Engineer: The site on flagellar assembly factor FliW puts greasy side chains beside acidic loops, so a binder must cover hydrophobic surface without stranding polar groups. Ours is a nanobody, numbered sequentially along the chain rather than by an antibody scheme.

The target sequence is: MQISTKFFGDIIIQEENIIYFNEGIPGLDEYKRFVILDIEDTNLKCLQSIDEREIAFLIINPWDYFKDYEIELTDEEVNYLGIKDYKDVIVYNVVTVRKDKITVNLLAPIVININNMNAKQIILNEKKYNIRQEIPCLF

The starting nanobody is: QLQLVESGGGLVQAGGSMRLSCAASRNIEFLPTGWHRQAPGKQRELVAKISFNITDYADSVKGRFTISRDNTKNTVYLQMNSLKVEDTAVYYCAANWEKTKTWYWGQGTQVTVSS

Co-folded model of the target and the binder:
């Protein structure tokens, strides 16, 4: 299917790669269907709404920068996402480009079950993680 | 493959201005990109770099040089003002491929500042 994107113009995606946020993303509840796009030559990816070209987020694999990062899902979160094997779980964190730095929200990872393509942005119970954790500017 | 092509170099009088351009073969908005220079008999040194909207400059060029990017043209610019004879060098455009920690380099453009 063809979609419009924020950064890459119009592209063709495979429908089996659509990721479903059945309750939406906090603050953007009406946008429920997304695709993940690679950004060539970088550690970045783009979480792109298939329904609105301007709704897109830069995301990273947190273990590329924070080797000790830990997430623990509640039983409710596991049941909601239909997780049966943690090998089928992928985690990303949203990146924000700021005036003089790049930050990542470590408190609220996006968790995806690749078996059913269900996803949710969860809020970790651990208080040590920063919503604006700095990462290197890739220099 | 990423290709970088510099243009805009040449001869200029001290105190003058010059703008260098680096045309990239594809979108470079998300890649760390910059300018390095190498004077005769010297090691190559960083001049200016840009990543997203964040810029940084060598101390020797702060206030005189400005790096910018036009994402619609996949082009990075170096505006050089108040040029000095010691700015004479071959200027190279470079981009960093973060996954491999390698730098892609252009072929360079000569800038010569006469007294």
């Amino acid at each position: 299917m063809q979609i419009s994107t924020k950064f890459f113009g119009d592209i063709i995606i495979q429908e089996e790669n659509i990721i479903y946020f059945n309750e939406g993303i906090p603050g953007l509840d009406e946008y429920k269907r997304f695709v993940i796009l690679d950004i060539e030559d970088t550690n970045l990816k783009c979480l792109q709404s298939i329904d609105e070209r301007e709704i897109a987020f830069l995301i990273i694999n947190p273990w590329d920068y924070f080797k000790d990062y830990e997430i623990e899902l509640t039983d409710e979160e596991v049941n909601y996402l239909g997780i049966k094997d943690y090998k089928d779980v992928i985690v990303y964190n949203v990146v924000t480009v700021r005036k003089d730095k790049i930050t990542v929200n470590l408190l609220a990872p996006i968790v995806i079950n690749i078996n059913n393509m269900n996803a949710k942005q969860i809020i970790l119970n651990e208080k040590k993680y920063n919503i604006r954790q700095e990462i290197p500017c890739l220099f | 493959q990423l290709q970088l092509v510099e243009s805009g170099g040449g001869l200029v009088q001290a105190g003058g201005s010059m703008r260098l351009s680096c045309a990239a073969s594809r979108n470079i908005e998300f890649l760390p990109t910059g300018w390095h220079r190498q004077a005769p008999g010297k090691q190559r040194e960083l001049v200016a770099k840009i990543s997203f909207n964040i810029t940084d400059y060598a101390d020797s060029v702060k206030g005189r040089f400005t790096i910018s990017r036009d994402n619609t043209k996949n082009t990075v610019y170096l505006q050089m003002n108040s040029l000095k004879v010691e700015d004479t060098a071959v200027y190279y455009c470079a981009a960093n491929w973060e996954k491999t920690k390698t730098w892609y380099w252009g072929q360079g453009t000569q800038v010569t500042v006469s007294s």

Analyst: Every structure here, and every shift in binding, is a computed prediction that no measurement has confirmed. Each step is built on and compared with the incumbent, the best design so far.

Engineer: The first step is N96W in CDR3, where Asn96 only grazes the target's Leu138. What happens?

Analyst: The modelled interface deteriorates, so the start remains the incumbent. The variant has no reliable pose, which leaves the cause unclear.

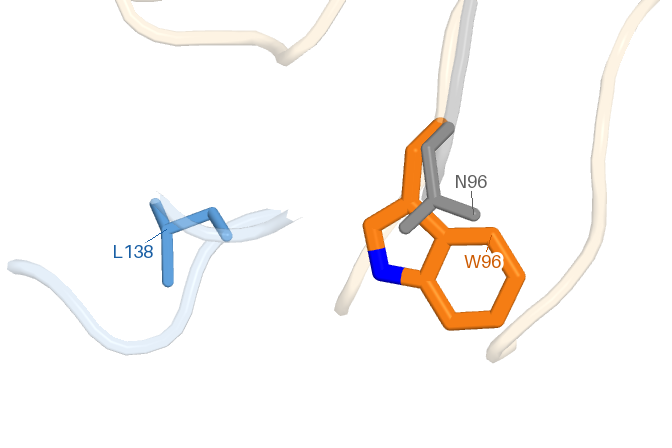
N96W is laid onto the earlier pose near target Leu138, with the old side chain gray, the new one orange and the target blue. These views use one predicted model apiece and draw its polar contacts as dashes; some don't hold up in repeat predictions, and the text doesn't count them.

Engineer: What about R26L and E29D in CDR1, with I50L in CDR2? Arg26 forms salt bridges with target Glu40 and Asp41, while Glu29 and Ile50 skim target Phe7 and Phe139, respectively.

Analyst: The trio is predicted to be harmful and is dropped. No dependable pose emerges. Leucine cannot form salt bridges, a plausible cost, but no single mutation can be blamed.

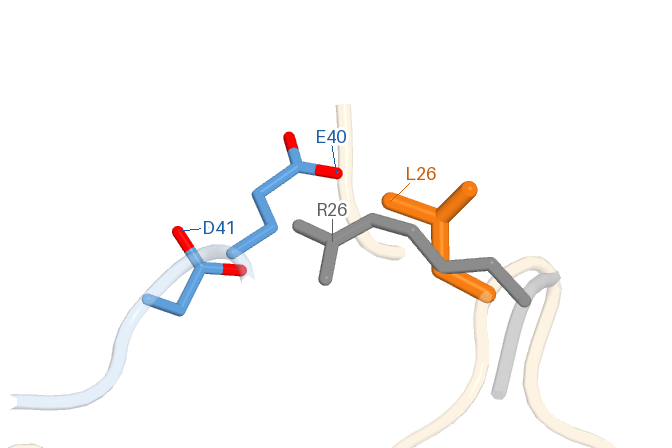
R26L is overlaid on the earlier pose beside target Glu40 and Asp41.

Engineer: In CDR3, Trp97 rests against target Asp41. How does W97Y fare?

Analyst: It is predicted to be harmless, with no gain, so the incumbent stays. Tyr97 meets target Thr42, Asn43 and Leu138, hydrogen-bonding to Asn43, but binder Glu98 loses its backbone bond to target Asp41. Gains and losses may cancel.

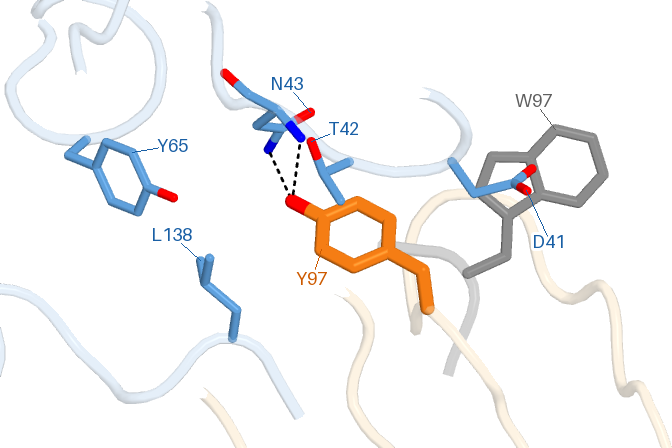
W97Y is shown with target Asp41, Thr42, Asn43 and Leu138.

Engineer: And E29M, where the glutamate just brushes target Phe7?

Analyst: Predicted binding is about level, and Glu29 stays. Methionine settles against Phe7, a reasonable hydrophobic pairing, but binder Glu98 again loses its backbone bond, perhaps offsetting any benefit.

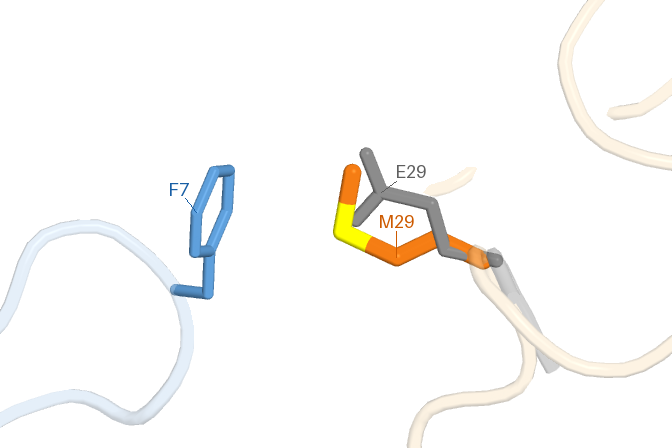
E29M is shown beside target Phe7.

Engineer: Phe52 in CDR2 sits against target Leu44, Leu58, Val97 and Ile102. What does F52V do?

Analyst: The variant is predicted to bind more weakly and is set aside. Its placement is uncertain, but valine is probably too short to span this hydrophobic patch, which lies mostly on strands.

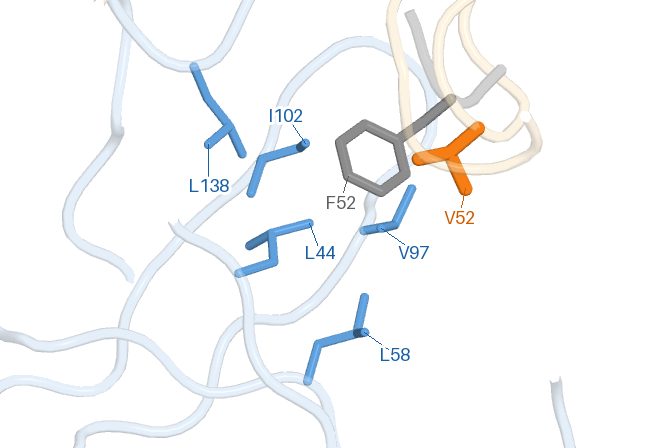
F52V appears among target Leu44, Leu58, Val97 and Ile102.

Engineer: F30W enlarges the CDR1 ring that contacts target Phe7, Ile39, Leu44 and Leu58. What follows?

Analyst: The modelled interface deteriorates, and Phe30 stays. Without a trustworthy pose, it is only an inference that the bulkier indole fits this space poorly.

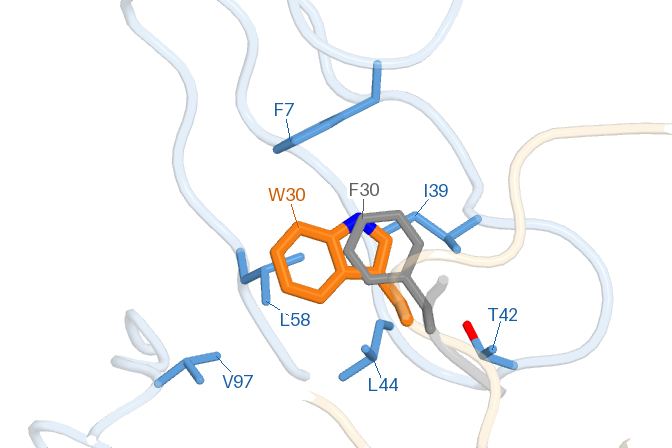
F30W appears among target Phe7, Ile39, Leu44 and Leu58.

Engineer: Pro32, also in CDR1, lies against target Leu138 and Phe139. What of P32Y?

Analyst: It is predicted to be harmful and is not kept. The new contacts cannot be assigned. Tyrosine might crowd the target's tail, or the loop might need proline's rigidity.

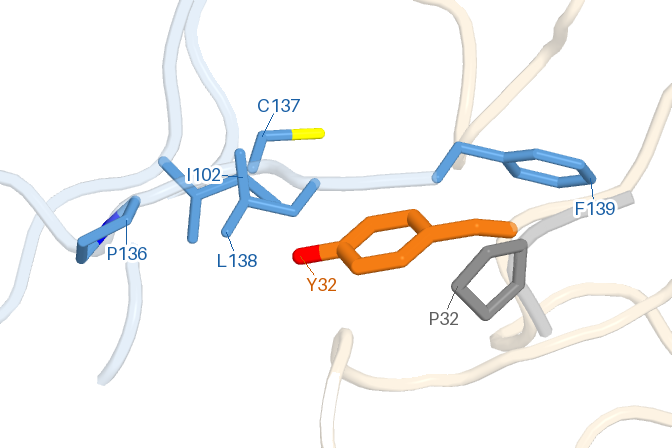
P32Y is shown near target Ile102, Cys137, Leu138 and Phe139.

Engineer: Trp103 in CDR3 has no consistent contact with the target. How does W103Y compare?

Analyst: The modelled interface improves, making this the incumbent. Tyr103 has no stable contact here either, so direct interactions do not explain the gain. Binder Trp97 shifts from target Asp41 to Thr42, Leu44 and Leu138, suggesting an indirect effect on how CDR3 sits.

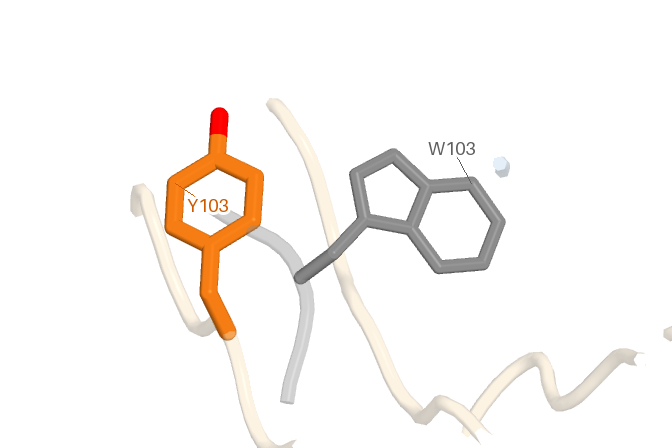
W103Y is shown with no target residue close enough to draw.

Engineer: Now I50L and N53W in CDR2 come with E98L in CDR3. In this incumbent, Ile50 and Glu98 hardly reach target Phe139, and Asn53 grazes target Val97 and Lys99. What is the result?

Analyst: The variant is predicted to bind far more weakly, and all three are discarded. No credible pose is available. Trading polar side chains for greasy ones near polar loops may be costly, but the effects cannot be separated.

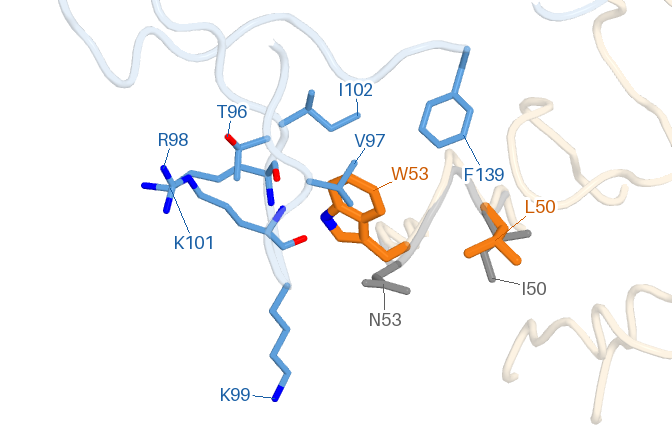
N53W and I50L are overlaid on the earlier pose near target Val97, Lys99 and Phe139.

Engineer: N96W comes up again, now alongside Tyr103, with Asn96 lightly touching target Phe139. How does it fare?

Analyst: This time it is predicted to be helpful, and it joins the incumbent. Trp96 packs against Phe139, while binder Ser51 gains a hydrogen bond to the backbone of target Cys137. Only position 103 differs from the first attempt, so the smaller tyrosine may let the loop accommodate the new indole.

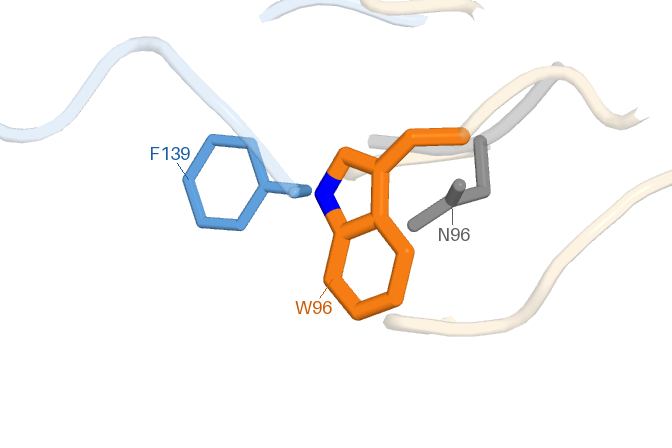
N96W is shown beside target Phe139.

Engineer: Take N53S, I54L and W97N together. Asn53 skims target Val97, Arg98 and Lys99; Ile54 in CDR2 contacts target Asp100, Lys101, Cys137 and Leu138; and Trp97 leans on target Asp41.

Analyst: The combination is predicted to bind more tightly and becomes the incumbent. Ser53 hydrogen-bonds to the backbone of target Lys99, and binder Asn97 and Tyr104 both bond to target Asp41. Leu54 loses touch with target Lys101. Better polar pairing may explain the gain, though the step isolates no mutation.

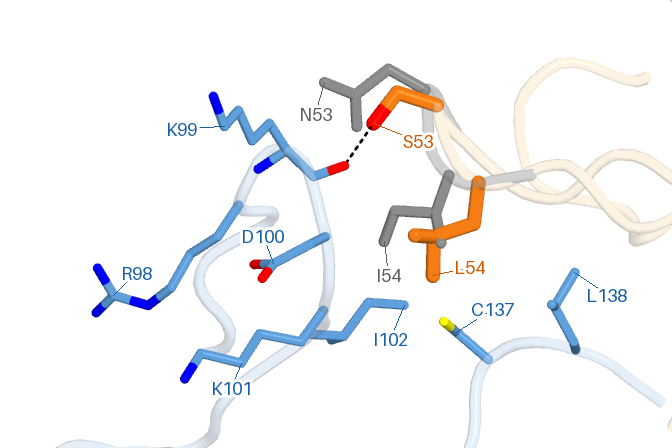
I54L and N53S appear with target Lys99, Asp100, Lys101, Cys137 and Leu138.

Engineer: What about W96L, replacing the ring that lies on target Phe139?

Analyst: The modelled interface deteriorates, so Trp96 stays. Leucine makes no lasting target contact, which suggests that hydrophobicity is insufficient without the indole's reach and broad face.

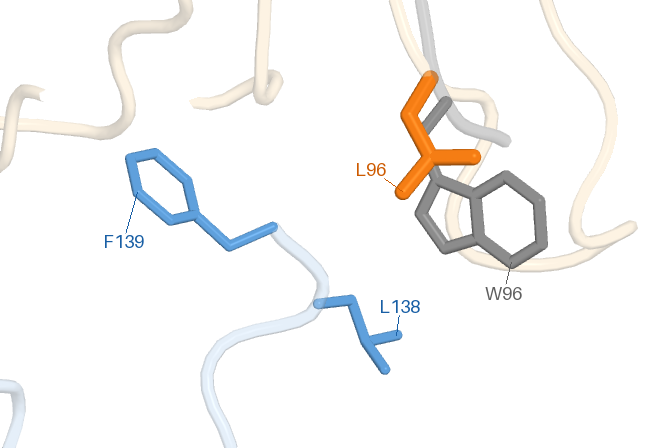
W96L is shown near target Leu138 and Phe139.

Engineer: L54I restores isoleucine where Leu54 touches target Asp100, Cys137 and Leu138. What changes?

Analyst: The reversal is predicted to be helpful and is carried forward. Ile54 regains target Lys101, although binder Ser53 loses its hydrogen bond. Branching nearer the backbone seems to fit better, so the earlier triple's gain probably comes from N53S, W97N or both.

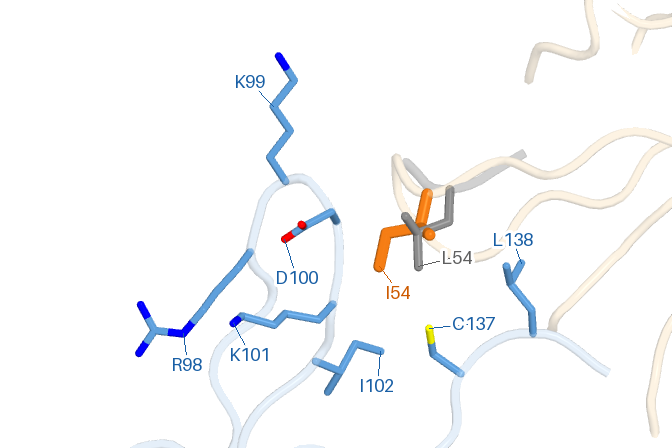
L54I appears with target Asp100, Lys101, Cys137 and Leu138.

Engineer: Binder Glu98 now pairs backbones with target Asp41, contacts Thr42 and Asn43, and hydrogen-bonds to Asn43. What does E98N do?

Analyst: The modelled interface deteriorates sharply, and Glu98 is retained. Asn98 keeps only the backbone bond. The shorter, neutral side chain apparently cannot engage the rest of that loop.

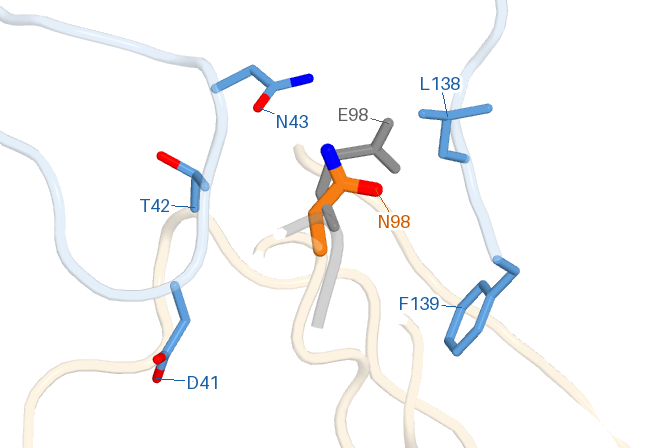
E98N is shown with target Asp41, Thr42 and Asn43.

Engineer: Next is L31I in CDR1, with S51R and D56L in CDR2. Leu31 touches target Asp41, Ser51 contacts target Cys137 and bonds to its backbone, and Asp56 brushes target Leu138.

Analyst: Together they are predicted to be harmless but no better, so the incumbent holds. Ile31 adds target Thr42, while Arg51 and Leu56 keep their predecessors' contacts. Binder Pro32 loses target Phe139, so small changes may balance out.

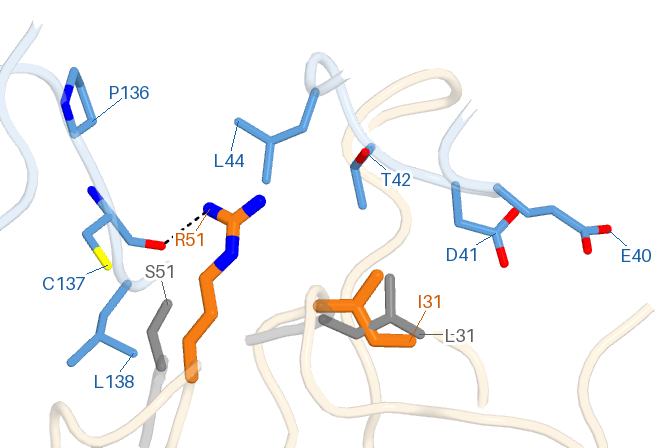
S51R and L31I appear with target Asp41, Thr42, Cys137 and Leu138.

Engineer: Phe30 now nestles among target Phe7, Phe8, Ile39, Leu44 and Leu58. How about F30L?

Analyst: This variant is predicted to bind much more weakly and is dropped. Leu30 no longer reaches Phe8 or Leu44. Since tryptophan also loses ground, the pocket seems matched to phenylalanine's size and shape.

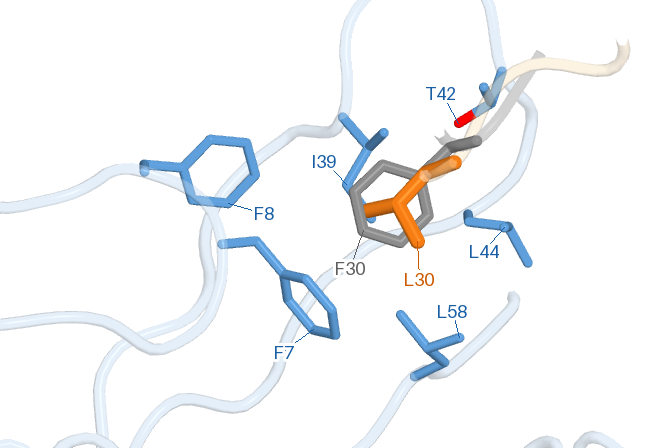
F30L appears among target Phe7, Phe8, Ile39, Leu44 and Leu58.

Engineer: I54N puts an amide where isoleucine meets target Asp100, Lys101, Cys137 and Leu138. What is the effect?

Analyst: It is predicted to be very harmful, so Ile54 stays. Asn54 retains only Asp100. Despite its charged neighbours, this position probably needs nonpolar bulk to bridge the target's loop and tail.

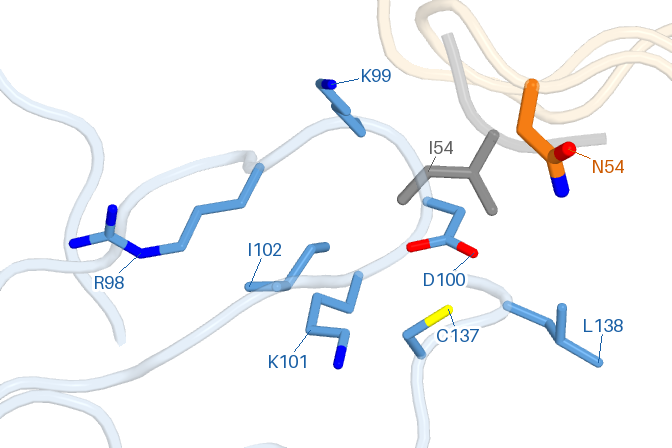
I54N is shown with target Asp100, Lys101, Cys137 and Leu138.

Engineer: And R26K, where arginine forms salt bridges with target Glu40 and Asp41?

Analyst: The modelled interface is about as good as before, and Arg26 stays. Lysine keeps the Glu40 bridge alone, suggesting that a positive charge there is enough.

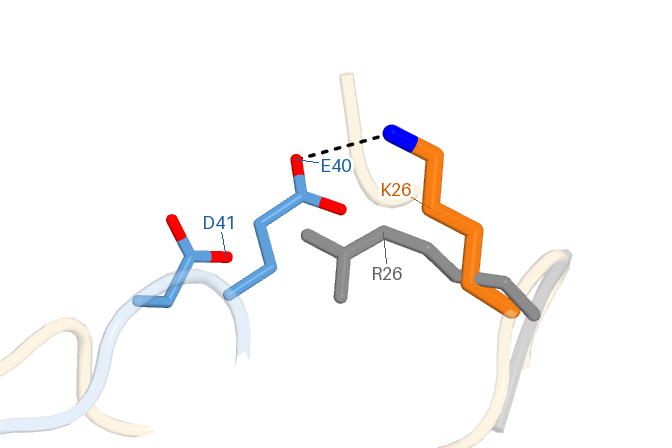
R26K is shown beside target Glu40 and Asp41.

Engineer: Which design comes out best overall?

Analyst: The incumbent carrying N53S, N96W, W97N and W103Y. It is predicted to bind far more tightly than the start, with a confidently modelled interface.

Its sequence is: QLQLVESGGGLVQAGGSMRLSCAASRNIEFLPTGWHRQAPGKQRELVAKISFSITDYADSVKGRFTISRDNTKNTVYLQMNSLKVEDTAVYYCAAWNEKTKTYYWGQGTQVTVSS

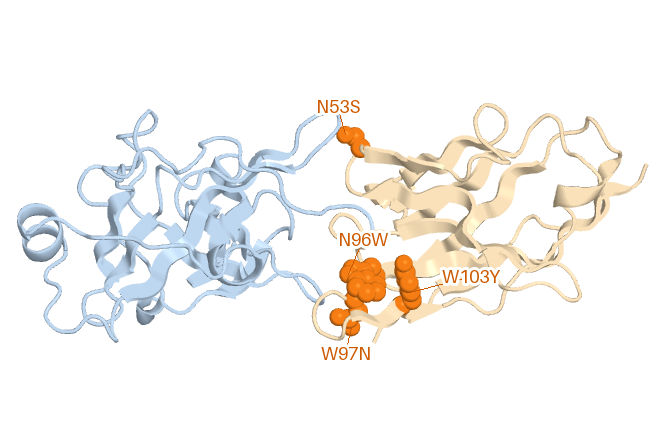
The whole final complex shows the target in pale blue and the binder in pale orange, with side chains that differ from the start as orange spheres.

Engineer: So what does this target want from a binder?

Analyst: The predictions favor closely fitted hydrophobic side chains: phenylalanine at binder positions 30 and 52 for the patch around target Leu44 and Leu58, and isoleucine at 54. At target Phe139 they favor binder Pro32, and Trp96 when accompanied by Tyr103, which in the final model also touches Phe139 and bonds to its backbone.

Along the target's acidic loop they favor polar partners on the binder: arginine or lysine at 26, glutamate at 98, and hydrogen-bond donors such as Asn97 and Tyr104, though neither donor's contribution is isolated. They argue against resizing Phe30, shrinking Phe52 or Trp96, putting tyrosine at 32, making position 54 polar, or shortening Glu98 to a neutral amide.